# Fitting a nanobody to a DUF1643 protein

The surface this nanobody covers is a patch where the end of a helix meets neighbouring strands and loops, mixing charged side chains with nonpolar ones. It belongs to a DUF1643 domain-containing protein from Betaproteobacteria.

Target sequence: MTVLRGTAESGASYSSCLRWRYLLWRRWDEAKPVANFLMLNPSTADERKLDPTCSRARDFAGRWGYGALVVTNVFAWRATDPAAMKAAKDPVGPENDAAIARAAREAAIVVCAWGNHGAHLERSARVVSLLKHAGLRLHALRLNGSGEPAHPLYLKAGLQPLRWAG

Starting nanobody: ELQLVESGGGLVQAGGSLTVSCAASGDIISIYSMGWSRQAPGKERELVAEIFVNGATNYADTVKGRFTISRDNAKNTLYLQMNSLKPEDTAMYYCAAKKFSPDPDRQYHWGQGTQVTVSG

Backbone model:
């Protein structure tokens, strides 16, 4: 069961226990398309406040001409560092695959940006498979040496999203 | 301000084919997922087919293999090609458009519909 908090323009979706955040959204121009950033796991951003990573994703989406951001994560477990997320019993979350698929199908672009930690528990491969079987096209800003899509926080602001085969 | 206008409905014999169209006002290609739903008398509206913003499609089991959804981006027009029509396909066919919303009830815009009647 999910709980929605905030407004249609600024909000988030959680499990009832609030341990998992499935969606975070911001909308600033109703006439422009939605960009979906699919990242590692939620940190401190919520329905009222963005964290640095989500602020960066919003800035990218704005620069590219999108009018809304929807953030999903390969792990829905809320944690400020990857080690705490990896230690969680169920870092993925029971409703996270459905949230990932819904956001991706309803967005004009899916930007994968989960970094190297996304490979934990083979999760990145499972998410790529999920999205490709749904017929969805994927993008990334840059690939790390591991082949995983880079986290957006420290990338140059001028980057454009590139098609990524997964 | 989004307007959806369906056309192409009519009477067709069982086993026949028909294409219905939906003309959209404004630029919908980059913003809206599109779909067709239908409603027969005394029944609830049901989803028939969808095409998402990124091009992926979904079909109701009752129409898979017989119906094809497509769109012409240059004309802002959505199509439903219906083949091997059955009397059970008789319904008012509605064009729908949606963009992401956390509230599912606020996602949809509907046209007025076009009647498809399959006889025999």
């Amino acid at each position: 069961m999910t709980v929605l908090r905030g407004t249609a323009e600024s909000g988030a979706s959680y499990s009832s226990c609030l341990r998992w955040r499935y969606l975070l959204w911001r909308r600033w121009d109703e006439a422009k398309p939605v960009a979906n950033f699919l990242m590692l796991n939620p940190s401190t951003a919520d329905e009222r406040k963005l964290d640095p990573t989500c602020s960066r994703a919003r800035d990218f989406a704005g620069r590219w001409g999108y009018g809304a951001l929807v953030v999903t994560n390969v792990f829905a477990w809320r944690a400020t560092d990857p080690a705490a997320m990896k230690a969680a019993k169920d870092p993925v979350g029971p409703e996270n695959d459905a949230a990932i698929a819904r956001a991706a199908r309803e967005a004009a672009i899916v930007v994968c940006a989960w970094g190297n930690h996304g490979a934990h528990l083979e999760r990145s491969a499972r998410v790529v498979s999920l999205l490709k079987h749904a017929g969805l096209r994927l993008h990334a800003l840059r690939l790390n040496g591991s082949g995983e899509p880079a986290h957006p926080l420290y990338l140059k602001a001028g980057l454009q999203p590139l098609r990524w085969a997964g | 301000e989004l307007q959806l206008v369906e056309s192409g409905g009519g009477l067709v014999q069982a086993g026949g084919s028909l294409t219905v169209s939906c003309a959209a006002s404004g630029d919908i290609i980059s913003i809206y997922s599109m779909g067709w739903s239908r409603q027969a008398p005394g029944k609830e509206r049901e989803l028939v087919a969808e095409i998402f913003v990124n091009g992926a499609t979904n079909y109701a089991d009752t129409v898979k293999g017989r119906f094809t959804i497509s769109r012409d981006n240059a004309k802002n027009t959505l199509y439903l090609q219906m083949n091997s029509l059955k009397p059970e396909d008789t319904a008012m066919y509605y064009c729908a458009a949606k963009k992401f919303s956390p509230d599912p009830d606020r996602q949809y815009h509907w046209g007025q519909g076009t009647q498809v009647t399959v006889s025999g």

All structures and binding outcomes here are predictions, untested by experiment. Each round edits the baseline, meaning the best design so far, and only edits that improve on it carry forward. Numbering runs sequentially along each chain and follows no antibody scheme.

## CDR1 and the loop it faces

What does S30A + S33T do to the starting design? Predicted binding is reduced. Binder Ser30 rests against target Pro33, while binder Ser33 grazes target Arg105 and Glu106. The variant cannot be placed reliably, so contacts do not tell us which edit is responsible.

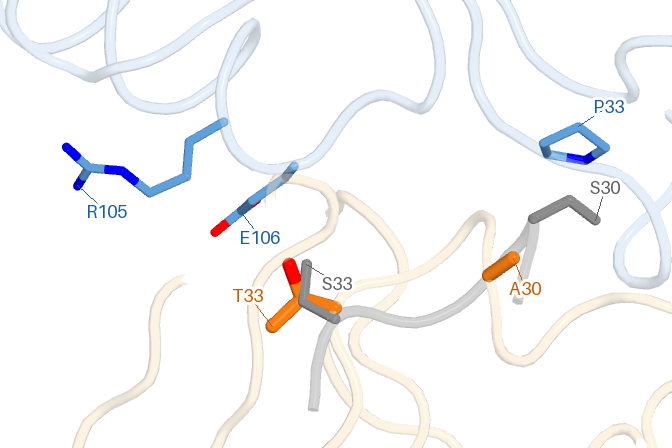
S30A + S33T near target Pro33, Arg105 and Glu106, with old side chains gray, new ones orange and target residues blue. Dashes in these pictures mark polar contacts in a single prediction; only those that persist from model to model count as bonds in the text.

How about I31R + P102S? The predicted loss is large. Binder Ile31 lies along target Ala31, Lys32 and Pro33, and binder Pro102 meets target Trp25. Both edits put polar groups at packing sites, a plausible cost, though the variant has no dependable pose to inspect.

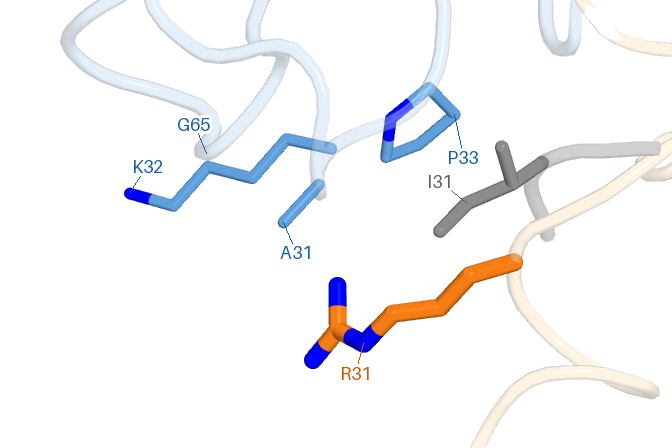
I31R beside target Ala31, Lys32 and Pro33.

## CDR3 against the strands

Does ring size matter in F100W? Predicted binding improves, and the edit joins the baseline. Binder Phe100 contacts target Val70 and Glu106, and its backbone hydrogen-bonds to target Arg27. Tryptophan keeps all this and also reaches target Trp25 and Val34, suggesting that its broader ring covers the nonpolar patch more fully.

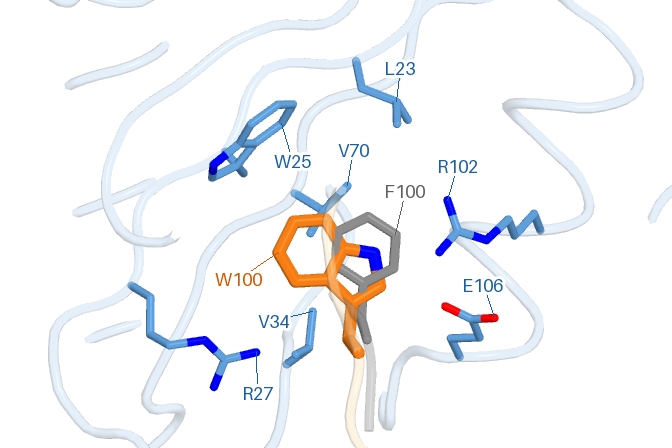
F100W among target Trp25, Arg27, Val34, Val70 and Glu106.

Where does K98N + W100V land? It comes out far behind in the prediction, with no trustworthy pose. Asparagine lacks the charge that lets binder Lys98 form a salt bridge with target Glu106, and valine offers much less surface than tryptophan. Either change could be costly.

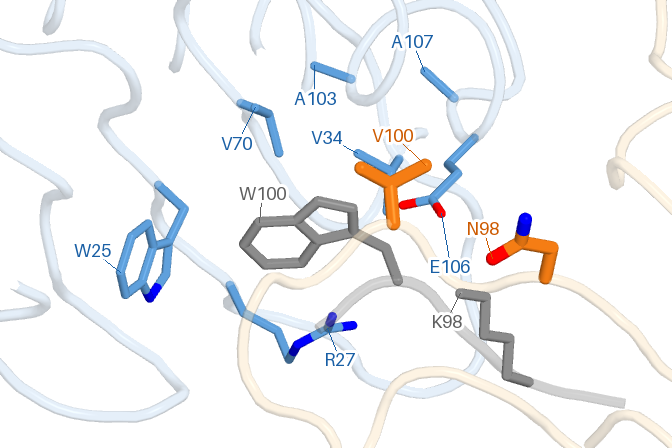
K98N + W100V with target Trp25, Val70 and Glu106.

## CDR2 at the end of the helix

What would you expect from S33T + F52L? The pair is predicted to bind more weakly. Binder Thr33 skims the helix as serine does, and Leu52 takes over phenylalanine's contact with target Arg105. Binder Glu50 gains a salt bridge to that arginine, but binder Lys98 now sits near its like charge and loses the bridge to target Glu106, perhaps a poor trade.

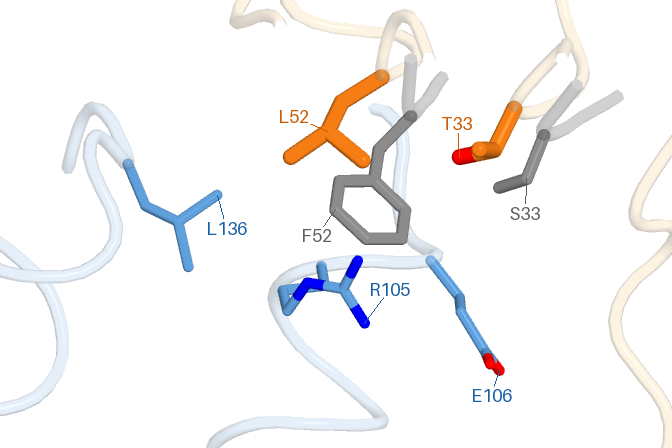
S33T + F52L near target Arg105, Glu106 and Leu136.

And with a different partner, F52L + N54Q? This brings a predicted gain, and both edits carry forward. Binder Asn54 hydrogen-bonds to the backbone of target Ala104. The longer glutamine instead lies against target Ala108 and Arg137, forming hydrogen bonds with the latter that involve each residue's backbone.

Binder Leu52 still touches target Arg105, binder Glu50 again bridges to it, and binder Ala56 meets target Gly135, although binder Trp100 leaves target Val34. Since F52L appears in both a loss and a gain, glutamine is the likelier contributor, but it is not tested alone.

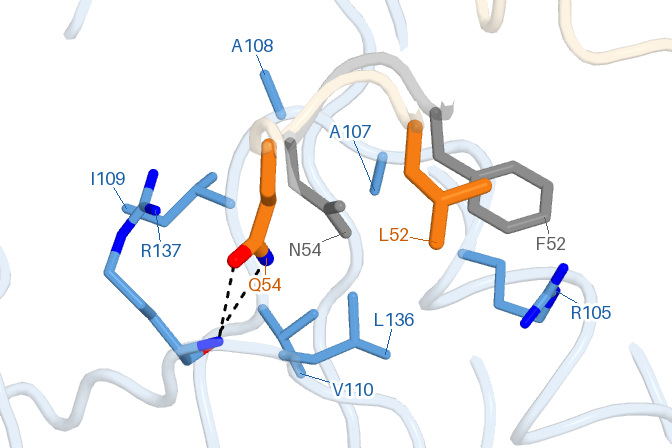
F52L + N54Q with target Arg105, Ala108 and Arg137.

## Along the rim of CDR3

What happens with the aromatic pair K98Y + S101W? Predicted binding falls. Binder Trp101 keeps serine's backbone hydrogen bond to target Arg102 and adds contact with target Ala8, Arg27 and Glu30. However, binder Tyr98 touches target Glu106 without lysine's salt bridge, and binder Lys99 loses its bridge to target Glu30. The added surface may not repay those losses.

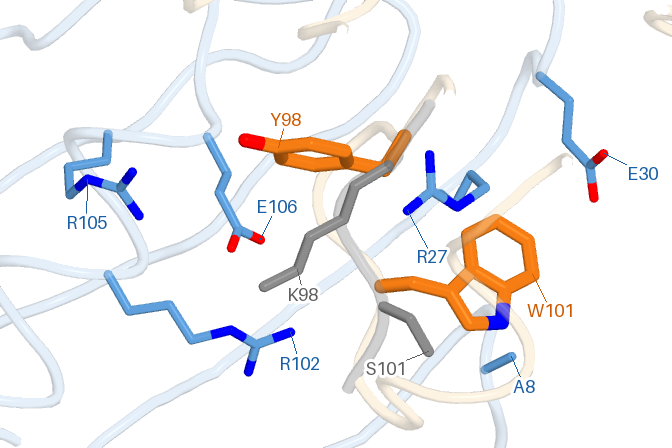
K98Y + S101W near target Ala8, Arg27, Glu30, Arg102 and Glu106.

Does removing a charge with D103Q make a difference? Predicted binding is essentially unchanged, so aspartate stays. Binder Asp103 only brushes target Leu4 and Arg102. Glutamine settles against that leucine, but the contact seems to be worth little.

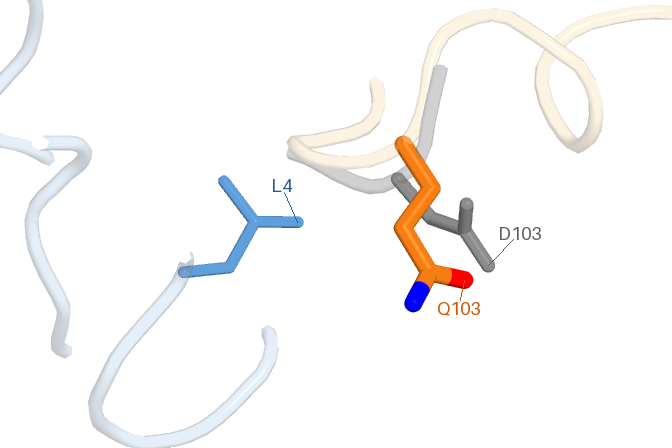
D103Q beside target Leu4.

## CDR1 between loop and helix

How does I31R + A56S fare? It comes out behind in the prediction. Binder Arg31 trades isoleucine's packing against target Ala31 and Pro33 for hydrogen bonds to the backbone of target Glu30 and Ala31. Binder Ser56 keeps alanine's contact with target Gly135 and adds a hydrogen bond, while binder Lys99 and Trp100 lose hydrogen bonds. Both variants with I31R fall behind, hinting that this position prefers a nonpolar side chain.

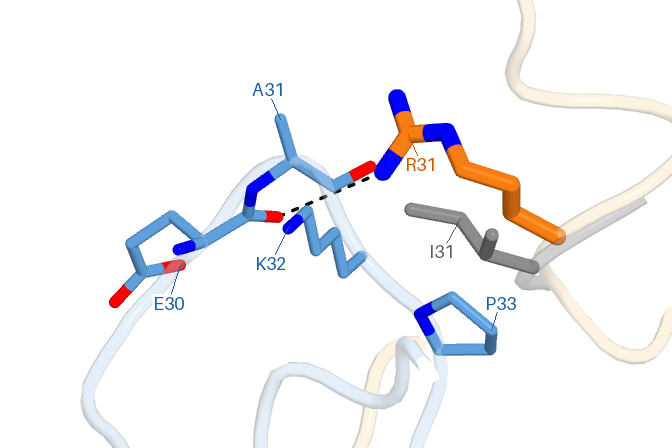
I31R with target Glu30, Ala31, Lys32 and Pro33.

What if S33G removes a side chain altogether? The prediction stays about level, and the baseline stands. Binder Ser33 hardly reaches target Arg105 and Glu106, and glycine makes no lasting contact, so the serine probably contributes little.

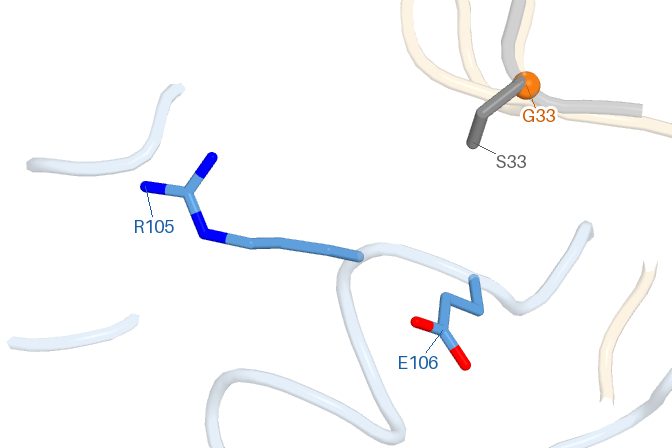
S33G near target Arg105 and Glu106.

## The CDR2 and CDR3 contacts

How does L52D behave near a target arginine? Predicted binding drops sharply. Binder Leu52 leans on target Arg105, whereas aspartate finds no stable partner despite its opposite charge. Binder Val53, Gln54 and Ala56 lose contacts too. Phenylalanine and leucine both pack here, suggesting that the site calls for nonpolar bulk.

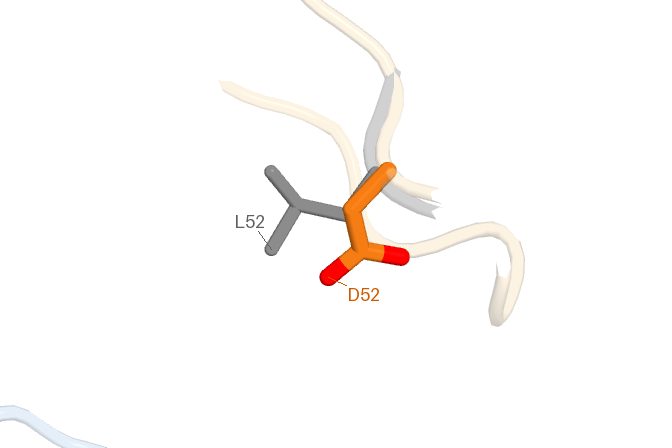
L52D, with the old binder laid onto the new pose and no target residue close enough to draw.

What does P102S do by itself? Predicted binding holds about steady, and proline is retained. Binder Pro102 touches target Ala8 and Trp25, and serine preserves the tryptophan contact. This casts more suspicion on I31R in the earlier I31R + P102S round, although the baseline differs.

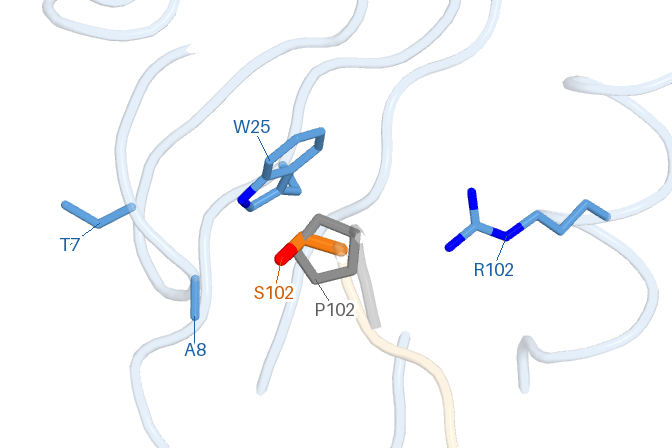
P102S with target Ala8, Trp25 and Arg102.

Which way does Q54A + S101W go? It is predicted to bind much more weakly. Binder Ala54 gives up glutamine's hydrogen bonds with target Arg137 and scarcely reaches target Ala107 and Ala108. Binder Trp101 makes only glancing contacts. The shortened side chain is a plausible cause, but S101W also features in an earlier loss.

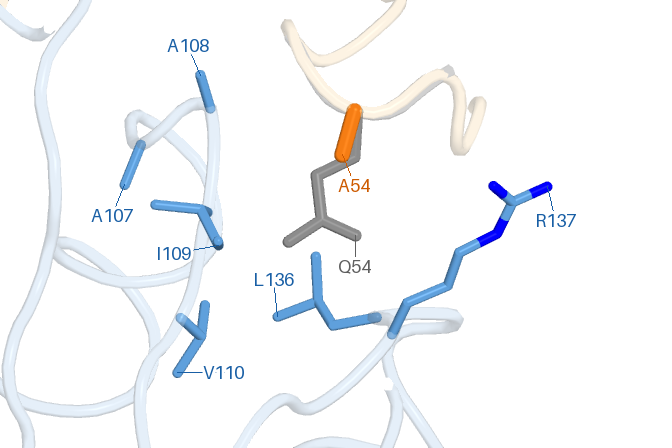
Q54A near target Ala107, Ala108 and Arg137.

What follows from Q54R + W100T? The result is a large predicted loss. The pair replaces both the binder glutamine facing target Arg137 and the binder ring lying on target Trp25 and Val70. No reliable pose emerges, and this round cannot divide the blame.

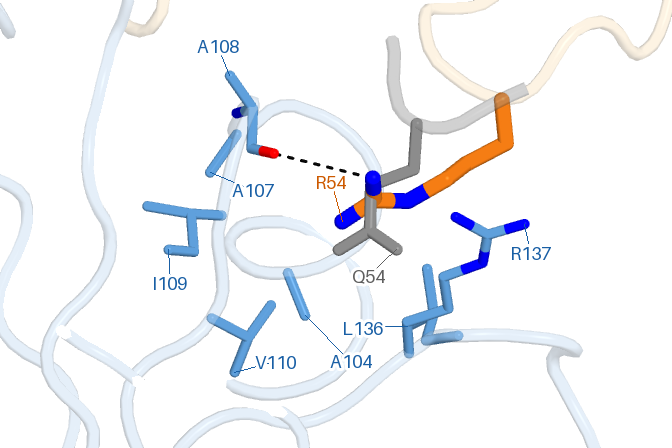
Q54R beside target Ala104, Ala108 and Arg137.

Then what about Q54R alone? It too falls far behind in the prediction. Binder Arg54 hydrogen-bonds to the backbone of target Ala104, Ala107 and Arg137 and touches target Leu136. Yet glutamine's packing against target Ala108 and Arg137 disappears, along with contacts from binder Val53 and Ala56. The larger, charged side chain may unseat its neighbours.

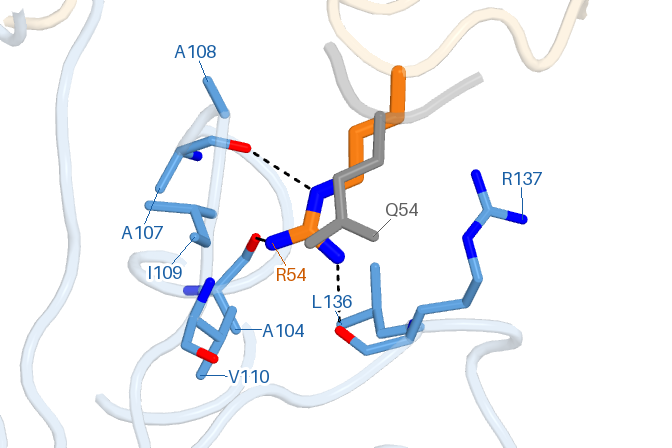
Q54R with target Ala104, Ala107, Leu136 and Arg137.

## Around the target's glutamates

How does the interface respond to I31L + S33V? The variant is predicted to bind more tightly and becomes the baseline. Binder Leu31 touches target Lys32 as well as Ala31 and Pro33, and binder Val33 rests on target Glu106, which serine only grazes. Binder Val53 gains a backbone-to-backbone hydrogen bond with target Arg105.

Meanwhile, binder Lys98 and Lys99 lose their salt bridges, and binder Trp100 loses its backbone bond to target Arg27. A closer fit appears to outweigh these losses, though neither edit can be credited separately.

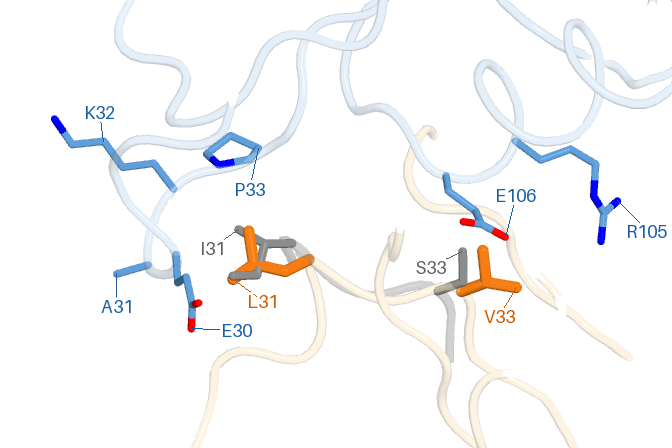
I31L + S33V among target Ala31, Lys32, Pro33, Arg105 and Glu106.

Does swapping positive side chains in K99R matter? Predicted binding is about the same, so lysine remains. Binder Lys99 only skims target Glu30 and Glu106. Arginine hydrogen-bonds to the backbone of target Glu30, and binder Trp100 regains its bond to target Arg27. The new arginine also sits near that positive residue, so the effects may cancel.

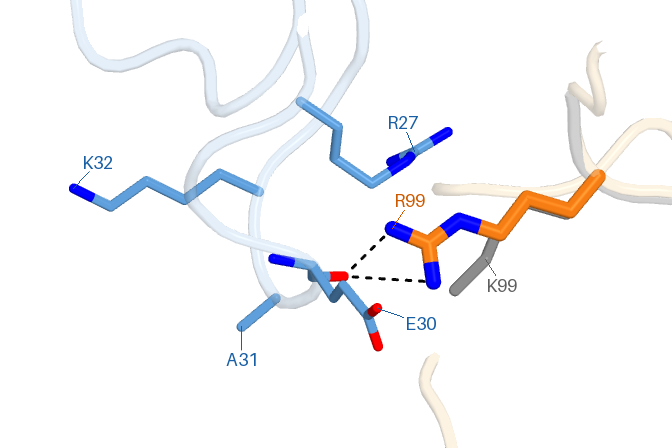
K99R near target Arg27 and Glu30.

## The whole interface

The best design carries I31L + S33V + F52L + N54Q + F100W. It comes out far ahead of the start in the prediction, with a confidently modelled interface.

Final nanobody: ELQLVESGGGLVQAGGSLTVSCAASGDIISLYVMGWSRQAPGKERELVAEILVQGATNYADTVKGRFTISRDNAKNTLYLQMNSLKPEDTAMYYCAAKKWSPDPDRQYHWGQGTQVTVSG

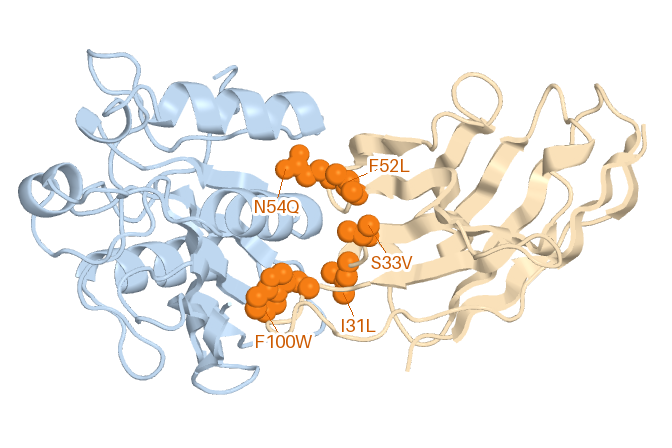
The final complex, with the target pale blue, the binder pale orange and side chains that differ from the start as orange spheres.

So what does this target want? The predictions favor a broad aromatic at binder position 100, with tryptophan covering target Trp25, Val70 and Glu106. In CDR2 they favor nonpolar bulk at 52 against target Arg105, with binder Glu50 supplying the salt bridge, and glutamine at 54 reaching target Arg137. In CDR1 they favor leucine at 31 together with valine at 33, against the target's loop and helix.

Binder positions 99, 102 and 103 tolerate the single edits tried. The predictions argue clearly against aspartate at 52 and arginine at 54 and, from paired edits only, against small residues at 100, arginine at 31, threonine at 33 and tryptophan at 101. Above all, they favor keeping close packing over trading it for extra hydrogen bonds or charge.